Fitting a minibinder to a helix and loop of an endodeoxyribonuclease

This site on the target, an endodeoxyribonuclease, asks a binder to handle three kinds of chemistry within a short stretch: basic side chains on a helix, a run of alanines offering little to grip, and an acidic loop. All structures and binding effects described here come from computational prediction, not from experiments.

The target sequence is: MTVAALVLRLNGEPRGKGRPRVDARGAFPRIHTDSKTAKYERSVRAAAAAEMDGRDPFEGPVSVALRFRMPIPRSATKRVRAAMAAGEIAHTSRSDLDNMAKAILDALNTVAFADDAQICRLFCTKVYAETPGVDVKVEAFAPQAGAEQ

The starting 93-residue minibinder is: GDSEEEREAAIAELREITKGQTAGEIAEDVRNVVANKSGPEAGEKFKRVFERKEKKRGPSVTFEDAIEAFLEVFPDDAAQKLKRLARILRRLQ

A model of the two together, with the target as the first chain:
Amino acid sequence: MTVAALVLRLNGEPRGKGRPRVDARGAFPRIHTDSKTAKYERSVRAAAAAEMDGRDPFEGPVSVALRFRMPIPRSATKRVRAAMAAGEIAHTSRSDLDNMAKAILDALNTVAFADDAQICRLFCTKVYAETPGVDVKVEAFAPQAGAEQ
Amino acid sequence: GDSEEEREAAIAELREITKGQTAGEIAEDVRNVVANKSGPEAGEKFKRVFERKEKKRGPSVTFEDAIEAFLEVFPDDAAQKLKRLARILRRLQ
């Protein structure tokens, strides 16, 4: 009845989608995917595949939660670092949340779910943390009975 | 129940799943899976074993070298371990 959620705790500074580049020199334009982003996505994909352990992707609607753990600046004072680690200072510096989320969702596509259209709820946040990384949860979404909205 | 026939079948399946990848690409996928399934220390052990084979063989490094490195990390229950790896890598493709 209940399908186990996919839960990942990945370490390493989060990466976002890089800008696609078009090489228009020669007779036939080419599109180049950022190779660092591709490698990152492959590593996330491998972690997801390992955790799914041969299970088929989730069928039907899914809920996805992403928490990006961003590095605390090395220049932060001891007091500021403690406040950042405690969640008292929000991360509003560069590192676009939407670009980072897209990289994770693309990596999960065909592994955790067959089509990102299955995602009916997406929660994303970025926070400072001592150990950078990303926390991922994918679970089947069951509509609530009696919900007015 | 870990038979030679089952092991050989799992290796053949892995070869088909990884067809078209270089040995280095296969090893990177295997390292990631091992690190996530069995912990970062197992992933690092696989990496070190494969890199030693890569240094010895250079561009001649092969799919078999990646499988050998995997089996050095997981010497017990080879057929079962290889079948699990195949199941995971199939989804990765």

Initially, the binder's second helix pairs Asp29 with target Arg42 and Lys37 with target Asp53, while Asn32 and Asn36 rest on the target helix. Its fifth helix contributes Ile88 and Leu92, and points Arg84, Arg87 and Arg91 at the acidic loop. Each candidate is made from, and compared with, the best design so far, called the working design.

The first candidate, Ile88Arg, ranks far worse. Binder Ile88 lies against target Ala49, Ala50 and Asp53, and with arginine no reliable binding arrangement emerges. Despite the nearby aspartate, a long charged side chain probably makes a poor cover for the alanine methyl groups.

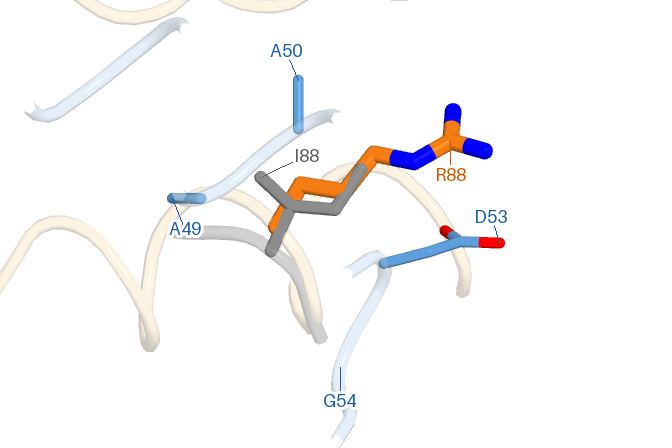
Ile88Arg is overlaid on the earlier pose near target Ala49, Ala50 and Asp53, with the old side chain gray, the new orange and target residues blue. These views use one predicted model apiece and draw its polar contacts as dashes; some don't hold up in repeat predictions, and the text doesn't count them.

Glu28Asp/Arg87Ile comes out ahead in the prediction and becomes the working design. On the second helix, Asp28 forms a salt bridge to target Lys39, where glutamate had no lasting contact. Ile87 gives up arginine's bridge to target Asp53 and only grazes Gly54, but binder Arg84 gains a hydrogen bond to the Asp53 backbone. Arg87 may have been redundant, though either edit could account for the gain.

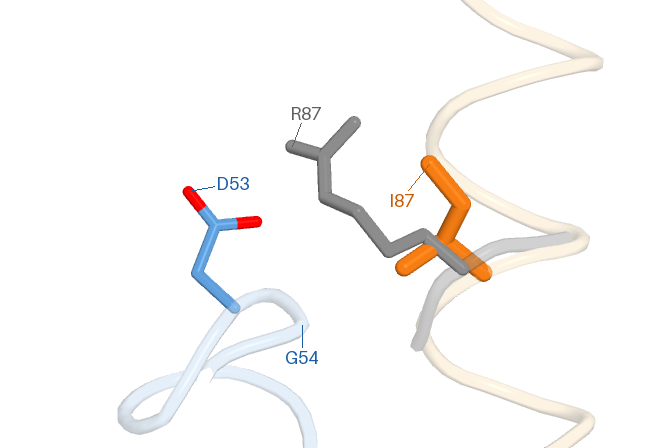
Arg87Ile is shown beside target Asp53 and Gly54.

With Lys37Glu/Leu92Phe, predicted affinity falls sharply. Binder Lys37 had paired with target Asp53, and Leu92 had nestled against target Arg42, Arg45 and Ala46; now the binder's placement is uncertain. Repulsion between carboxylates and an oversized ring are both plausible causes.

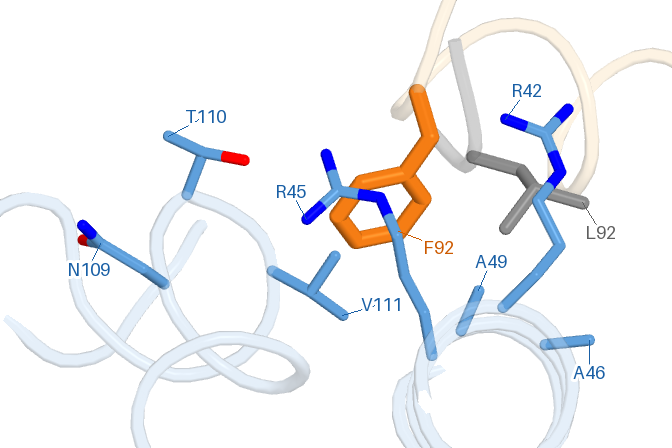
Leu92Phe is overlaid on the earlier pose near target Arg42, Arg45 and Ala46.

Gln21Tyr/Lys37His ranks much worse. Gln21, in a binder loop, only brushes target Arg42, whereas Lys37 holds a salt bridge that a shorter, mostly neutral histidine would struggle to replace. No dependable complex emerges, and the two effects cannot be separated.

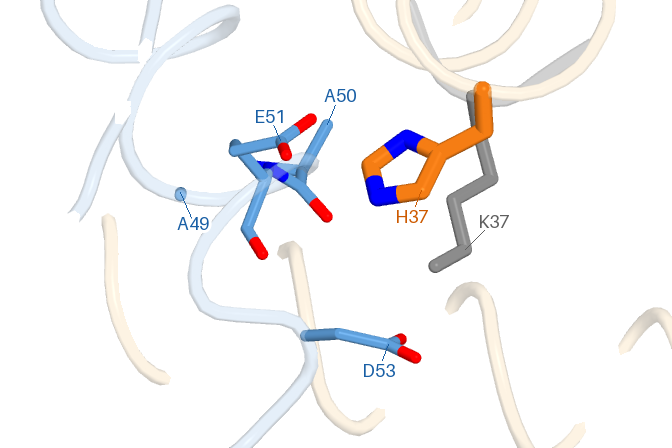
Lys37His is overlaid on the earlier pose near target Ala50 and Asp53.

Val33Ala/Leu92Asp is predicted to destabilize the complex greatly. Val33, on the binder's second helix, lightly touches target Ala46 and Ala50, so both edits remove nonpolar surface facing the alanines. Aspartate might seem suited to the target arginines around Leu92, but no convincing arrangement is found.

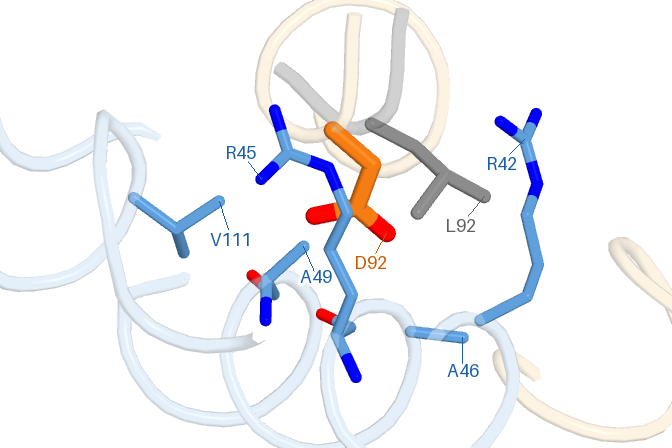
Leu92Asp is overlaid on the earlier pose near target Arg42, Arg45 and Ala46.

Lys37Asn comes out far behind in the prediction, leaving the binder without a clear placement. This single edit isolates the lysine, whose hydrocarbon stem can cover target Ala50 while its charged tip meets Asp53. Asparagine probably lacks both the reach and the charge for that double role.

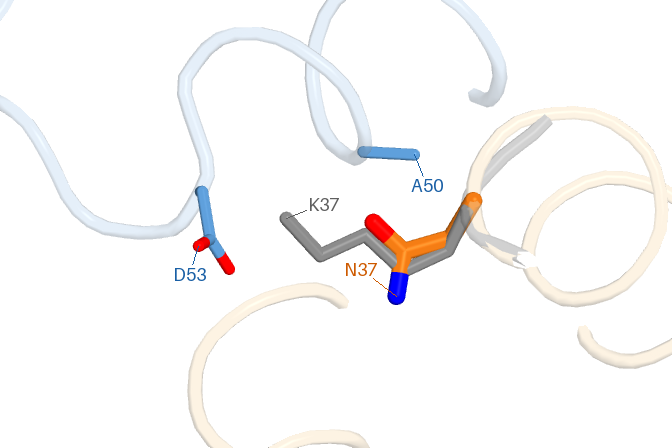
Lys37Asn is overlaid on the earlier pose near target Ala50 and Asp53.

Ile26Leu/Lys45Arg ranks about level and is not kept. These positions, on the binder's second and third helices, make no consistent target contact before or after. The bridge from binder Asp28 to target Lys39 disappears, suggesting that it contributes little.

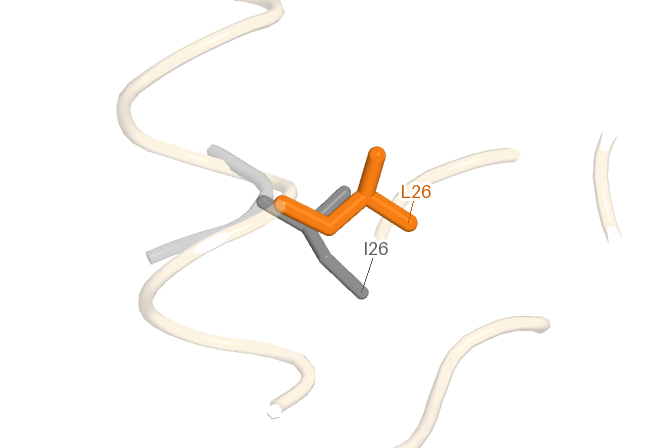
Ile26Leu is shown with no target residue near enough to draw.

For Gln21Glu/Ile88Leu, predicted affinity falls steeply. The binder had grazed target Arg42 with Gln21 and covered Ala49 and Ala50 with Ile88; it now has no trustworthy position. Leucine is similarly nonpolar but branches farther from the backbone, so shape may matter, although the new loop charge could also be responsible.

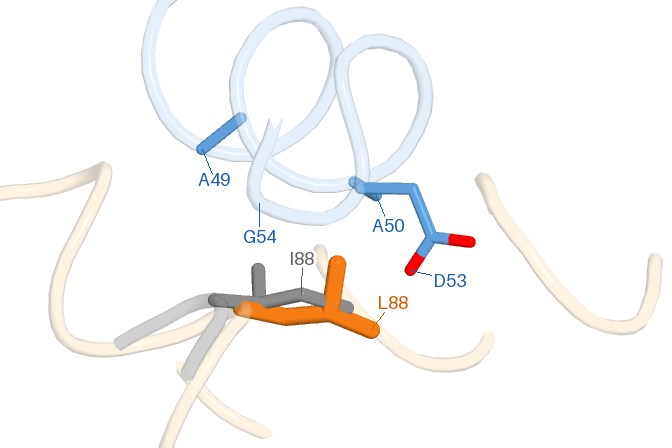
Ile88Leu is overlaid on the earlier pose near target Ala49 and Ala50.

Asn36Ala is predicted to stabilize the complex and joins the working design. Both side chains rest on target Ala47, so the contacts alone do not explain the gain. A methyl group may suit that nonpolar neighbor better than an amide, and alanine generally favors helices. Binder Asp28 again loses its bridge to target Lys39.

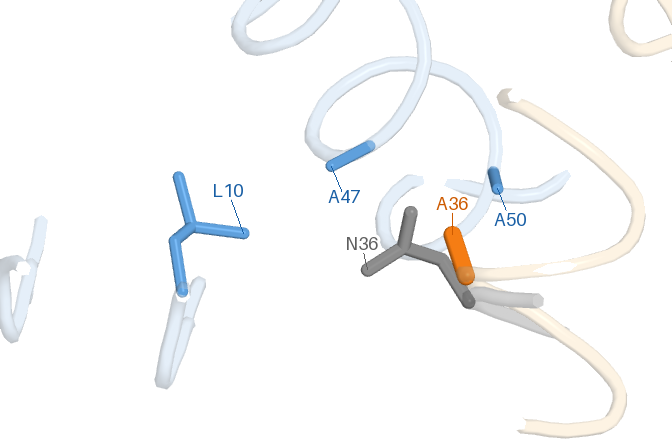
Asn36Ala is shown with target Leu10, Ala47 and Ala50.

Lys37Glu/Ile88Val ranks far worse, with no reliable binding geometry. Glutamate reverses the charge that met target Asp53, while valine trims the side chain covering target Ala49 and Ala50. Given Lys37Asn, losing the lysine may be enough, so valine's own effect remains unknown.

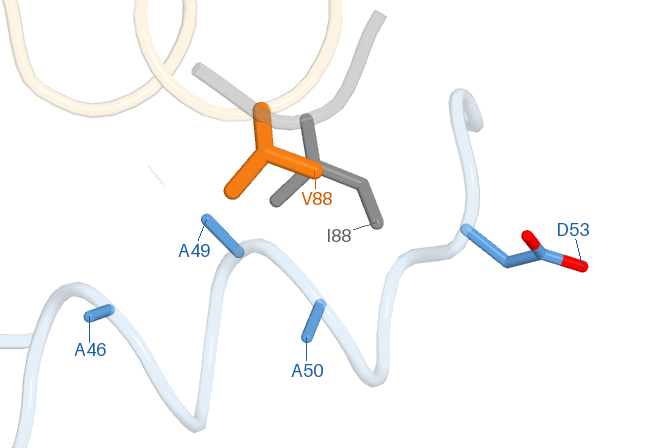
Ile88Val is shown with target Ala46, Ala49, Ala50 and Asp53.

Lys37Leu/Leu92Glu finishes far behind in the prediction. Leucine could cover target Ala50 but cannot pair with Asp53, and glutamate brings charge to where binder Leu92 met target Ala46. Either could hurt, but the modelled complex is too uncertain to reveal new contacts.

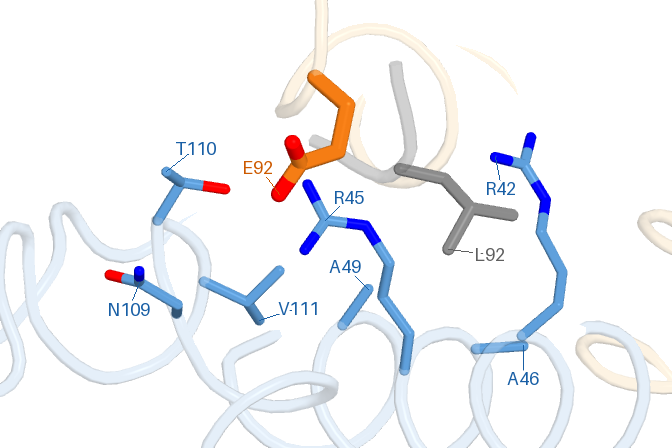
Leu92Glu is overlaid on the earlier pose near target Arg42, Arg45 and Ala46.

With Val33Ala/Arg91Met, predicted affinity falls a long way. Binder Arg91 had formed a salt bridge with target Asp56 and a hydrogen bond to the Gly54 backbone. Methionine instead settles against target Ala49, Met52 and Val111, its backbone bonding to Arg45, while binder Ala33 loses touch with target Ala50. The new packing apparently cannot repay the lost polar links, the smaller residue at 33, or both.

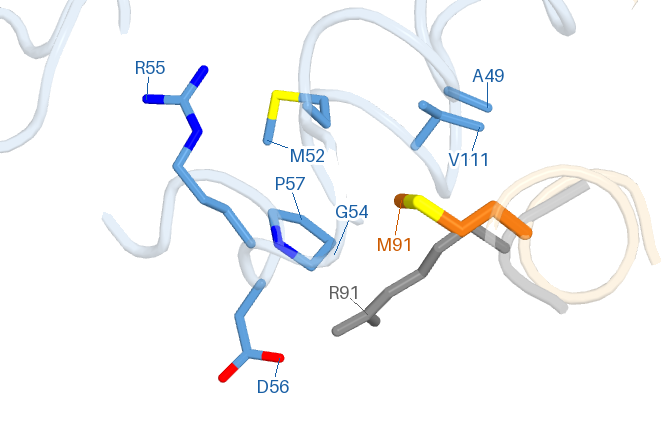
Arg91Met is shown with target Ala49, Met52, Gly54, Asp56 and Val111.

Leu92Met ranks better and is carried forward. Methionine still lies against target Arg42 and Ala46, though no longer against Arg45, and its backbone now hydrogen bonds to both arginines instead of Arg45 alone. A flexible, unbranched side chain may let the end of the binder helix meet them more comfortably.

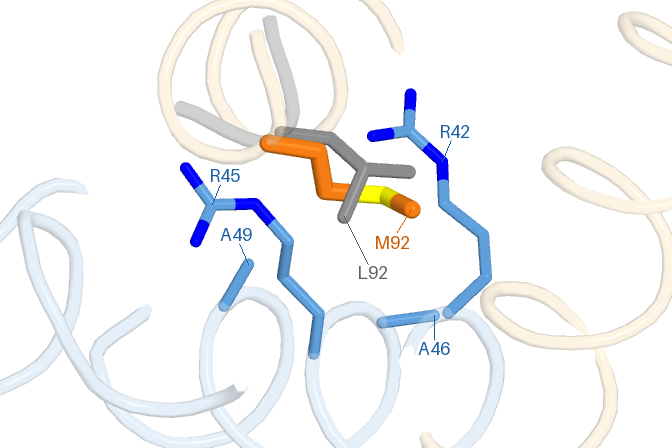
Leu92Met is shown with target Arg42, Arg45, Ala46 and Ala49.

Val33Tyr/Arg84Tyr is predicted to destabilize the complex severely. Tyr84 offers target Asp53 a hydrogen bond in place of a salt bridge. Tyr33 presses on target Ala50, while binder Lys37 and Ile88 both lose contact with that alanine. The ring may crowd out useful neighbors, and the lost charge may add to the cost.

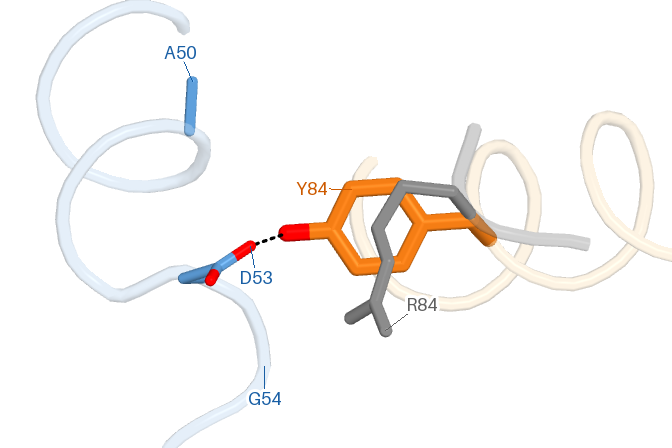
Arg84Tyr is shown with target Ala50, Asp53 and Gly54.

Ala36Glu/Met92Leu comes out behind in the prediction. Glu36 extends its contact from target Ala47 to Ala50 and Glu51, bringing two negative charges close. Leu92 gives up the backbone hydrogen bond to target Arg42. Because that reversal undoes an earlier gain, any penalty from glutamate is uncertain.

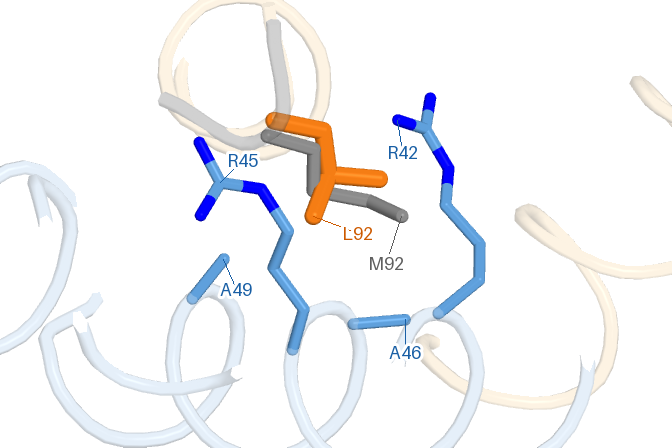
Met92Leu is shown with target Arg42, Arg45, Ala46 and Ala49.

Arg91Asn/Met92Leu ranks far worse. Asn91 merely skims the target, losing arginine's links to Gly54 and Asp56, and Leu92 again lacks the bond to target Arg42. The drop exceeds what the leucine and methionine comparison suggests, implying that Arg91 matters in itself.

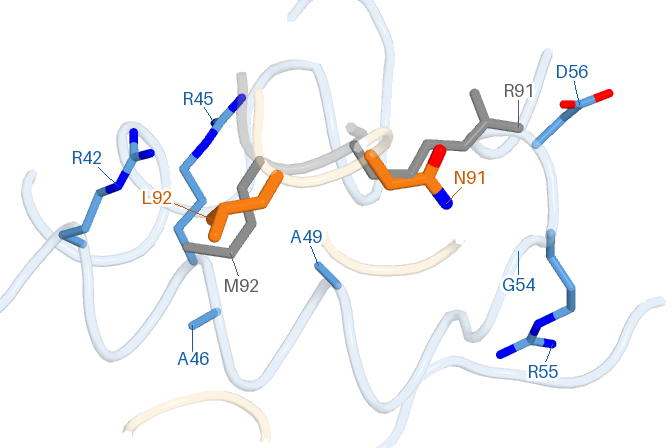
Arg91Asn and Met92Leu are shown with target Arg42, Arg45, Gly54 and Asp56.

The best design overall carries Glu28Asp/Asn36Ala/Arg87Ile/Leu92Met. It ranks far better than the start, and its interface is predicted with confidence.

Its sequence is: GDSEEEREAAIAELREITKGQTAGEIADDVRNVVAAKSGPEAGEKFKRVFERKEKKRGPSVTFEDAIEAFLEVFPDDAAQKLKRLAIILRRMQ

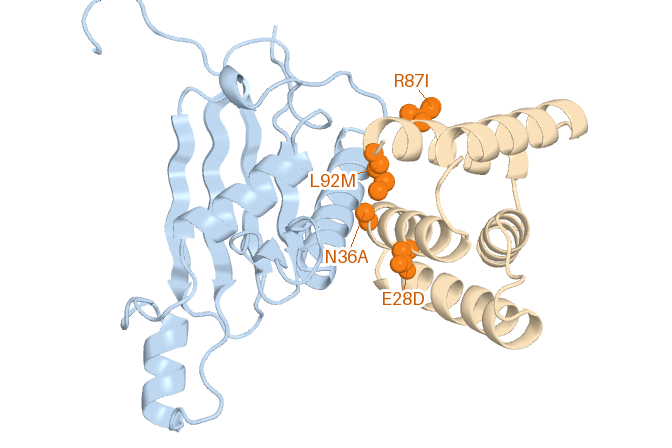
The final complex is shown with the target pale blue, the binder pale orange and side chains that differ from the start as orange spheres.

Against this target, the predictions favor long, positive side chains facing the acidic loop: binder Lys37 and Arg84 for target Asp53, and binder Arg91 for target Asp56. The evidence is clearest for Lys37, and position 87 can do without a charge. Over the alanines they favor closely fitted nonpolar groups, with binder Ile88 on target Ala49 and Ala50, and binder Ala36 on target Ala47. At the basic end they prefer flexible Met92, whose backbone meets target Arg42 and Arg45. Three binder residues that were never edited complete the interface: Asp29 pairs with target Arg42, Asn32 rests on Ser43 and Ala46, and the Gln93 backbone bonds to Arg45.

The predictions argue most directly against asparagine at binder position 37 and arginine at 88. With less certainty, because the edits came in pairs, they also disfavor other replacements of Lys37, removing the charge at 84 or 91, reshaping Val33 or Ile88, and placing an acidic or aromatic side chain at 92.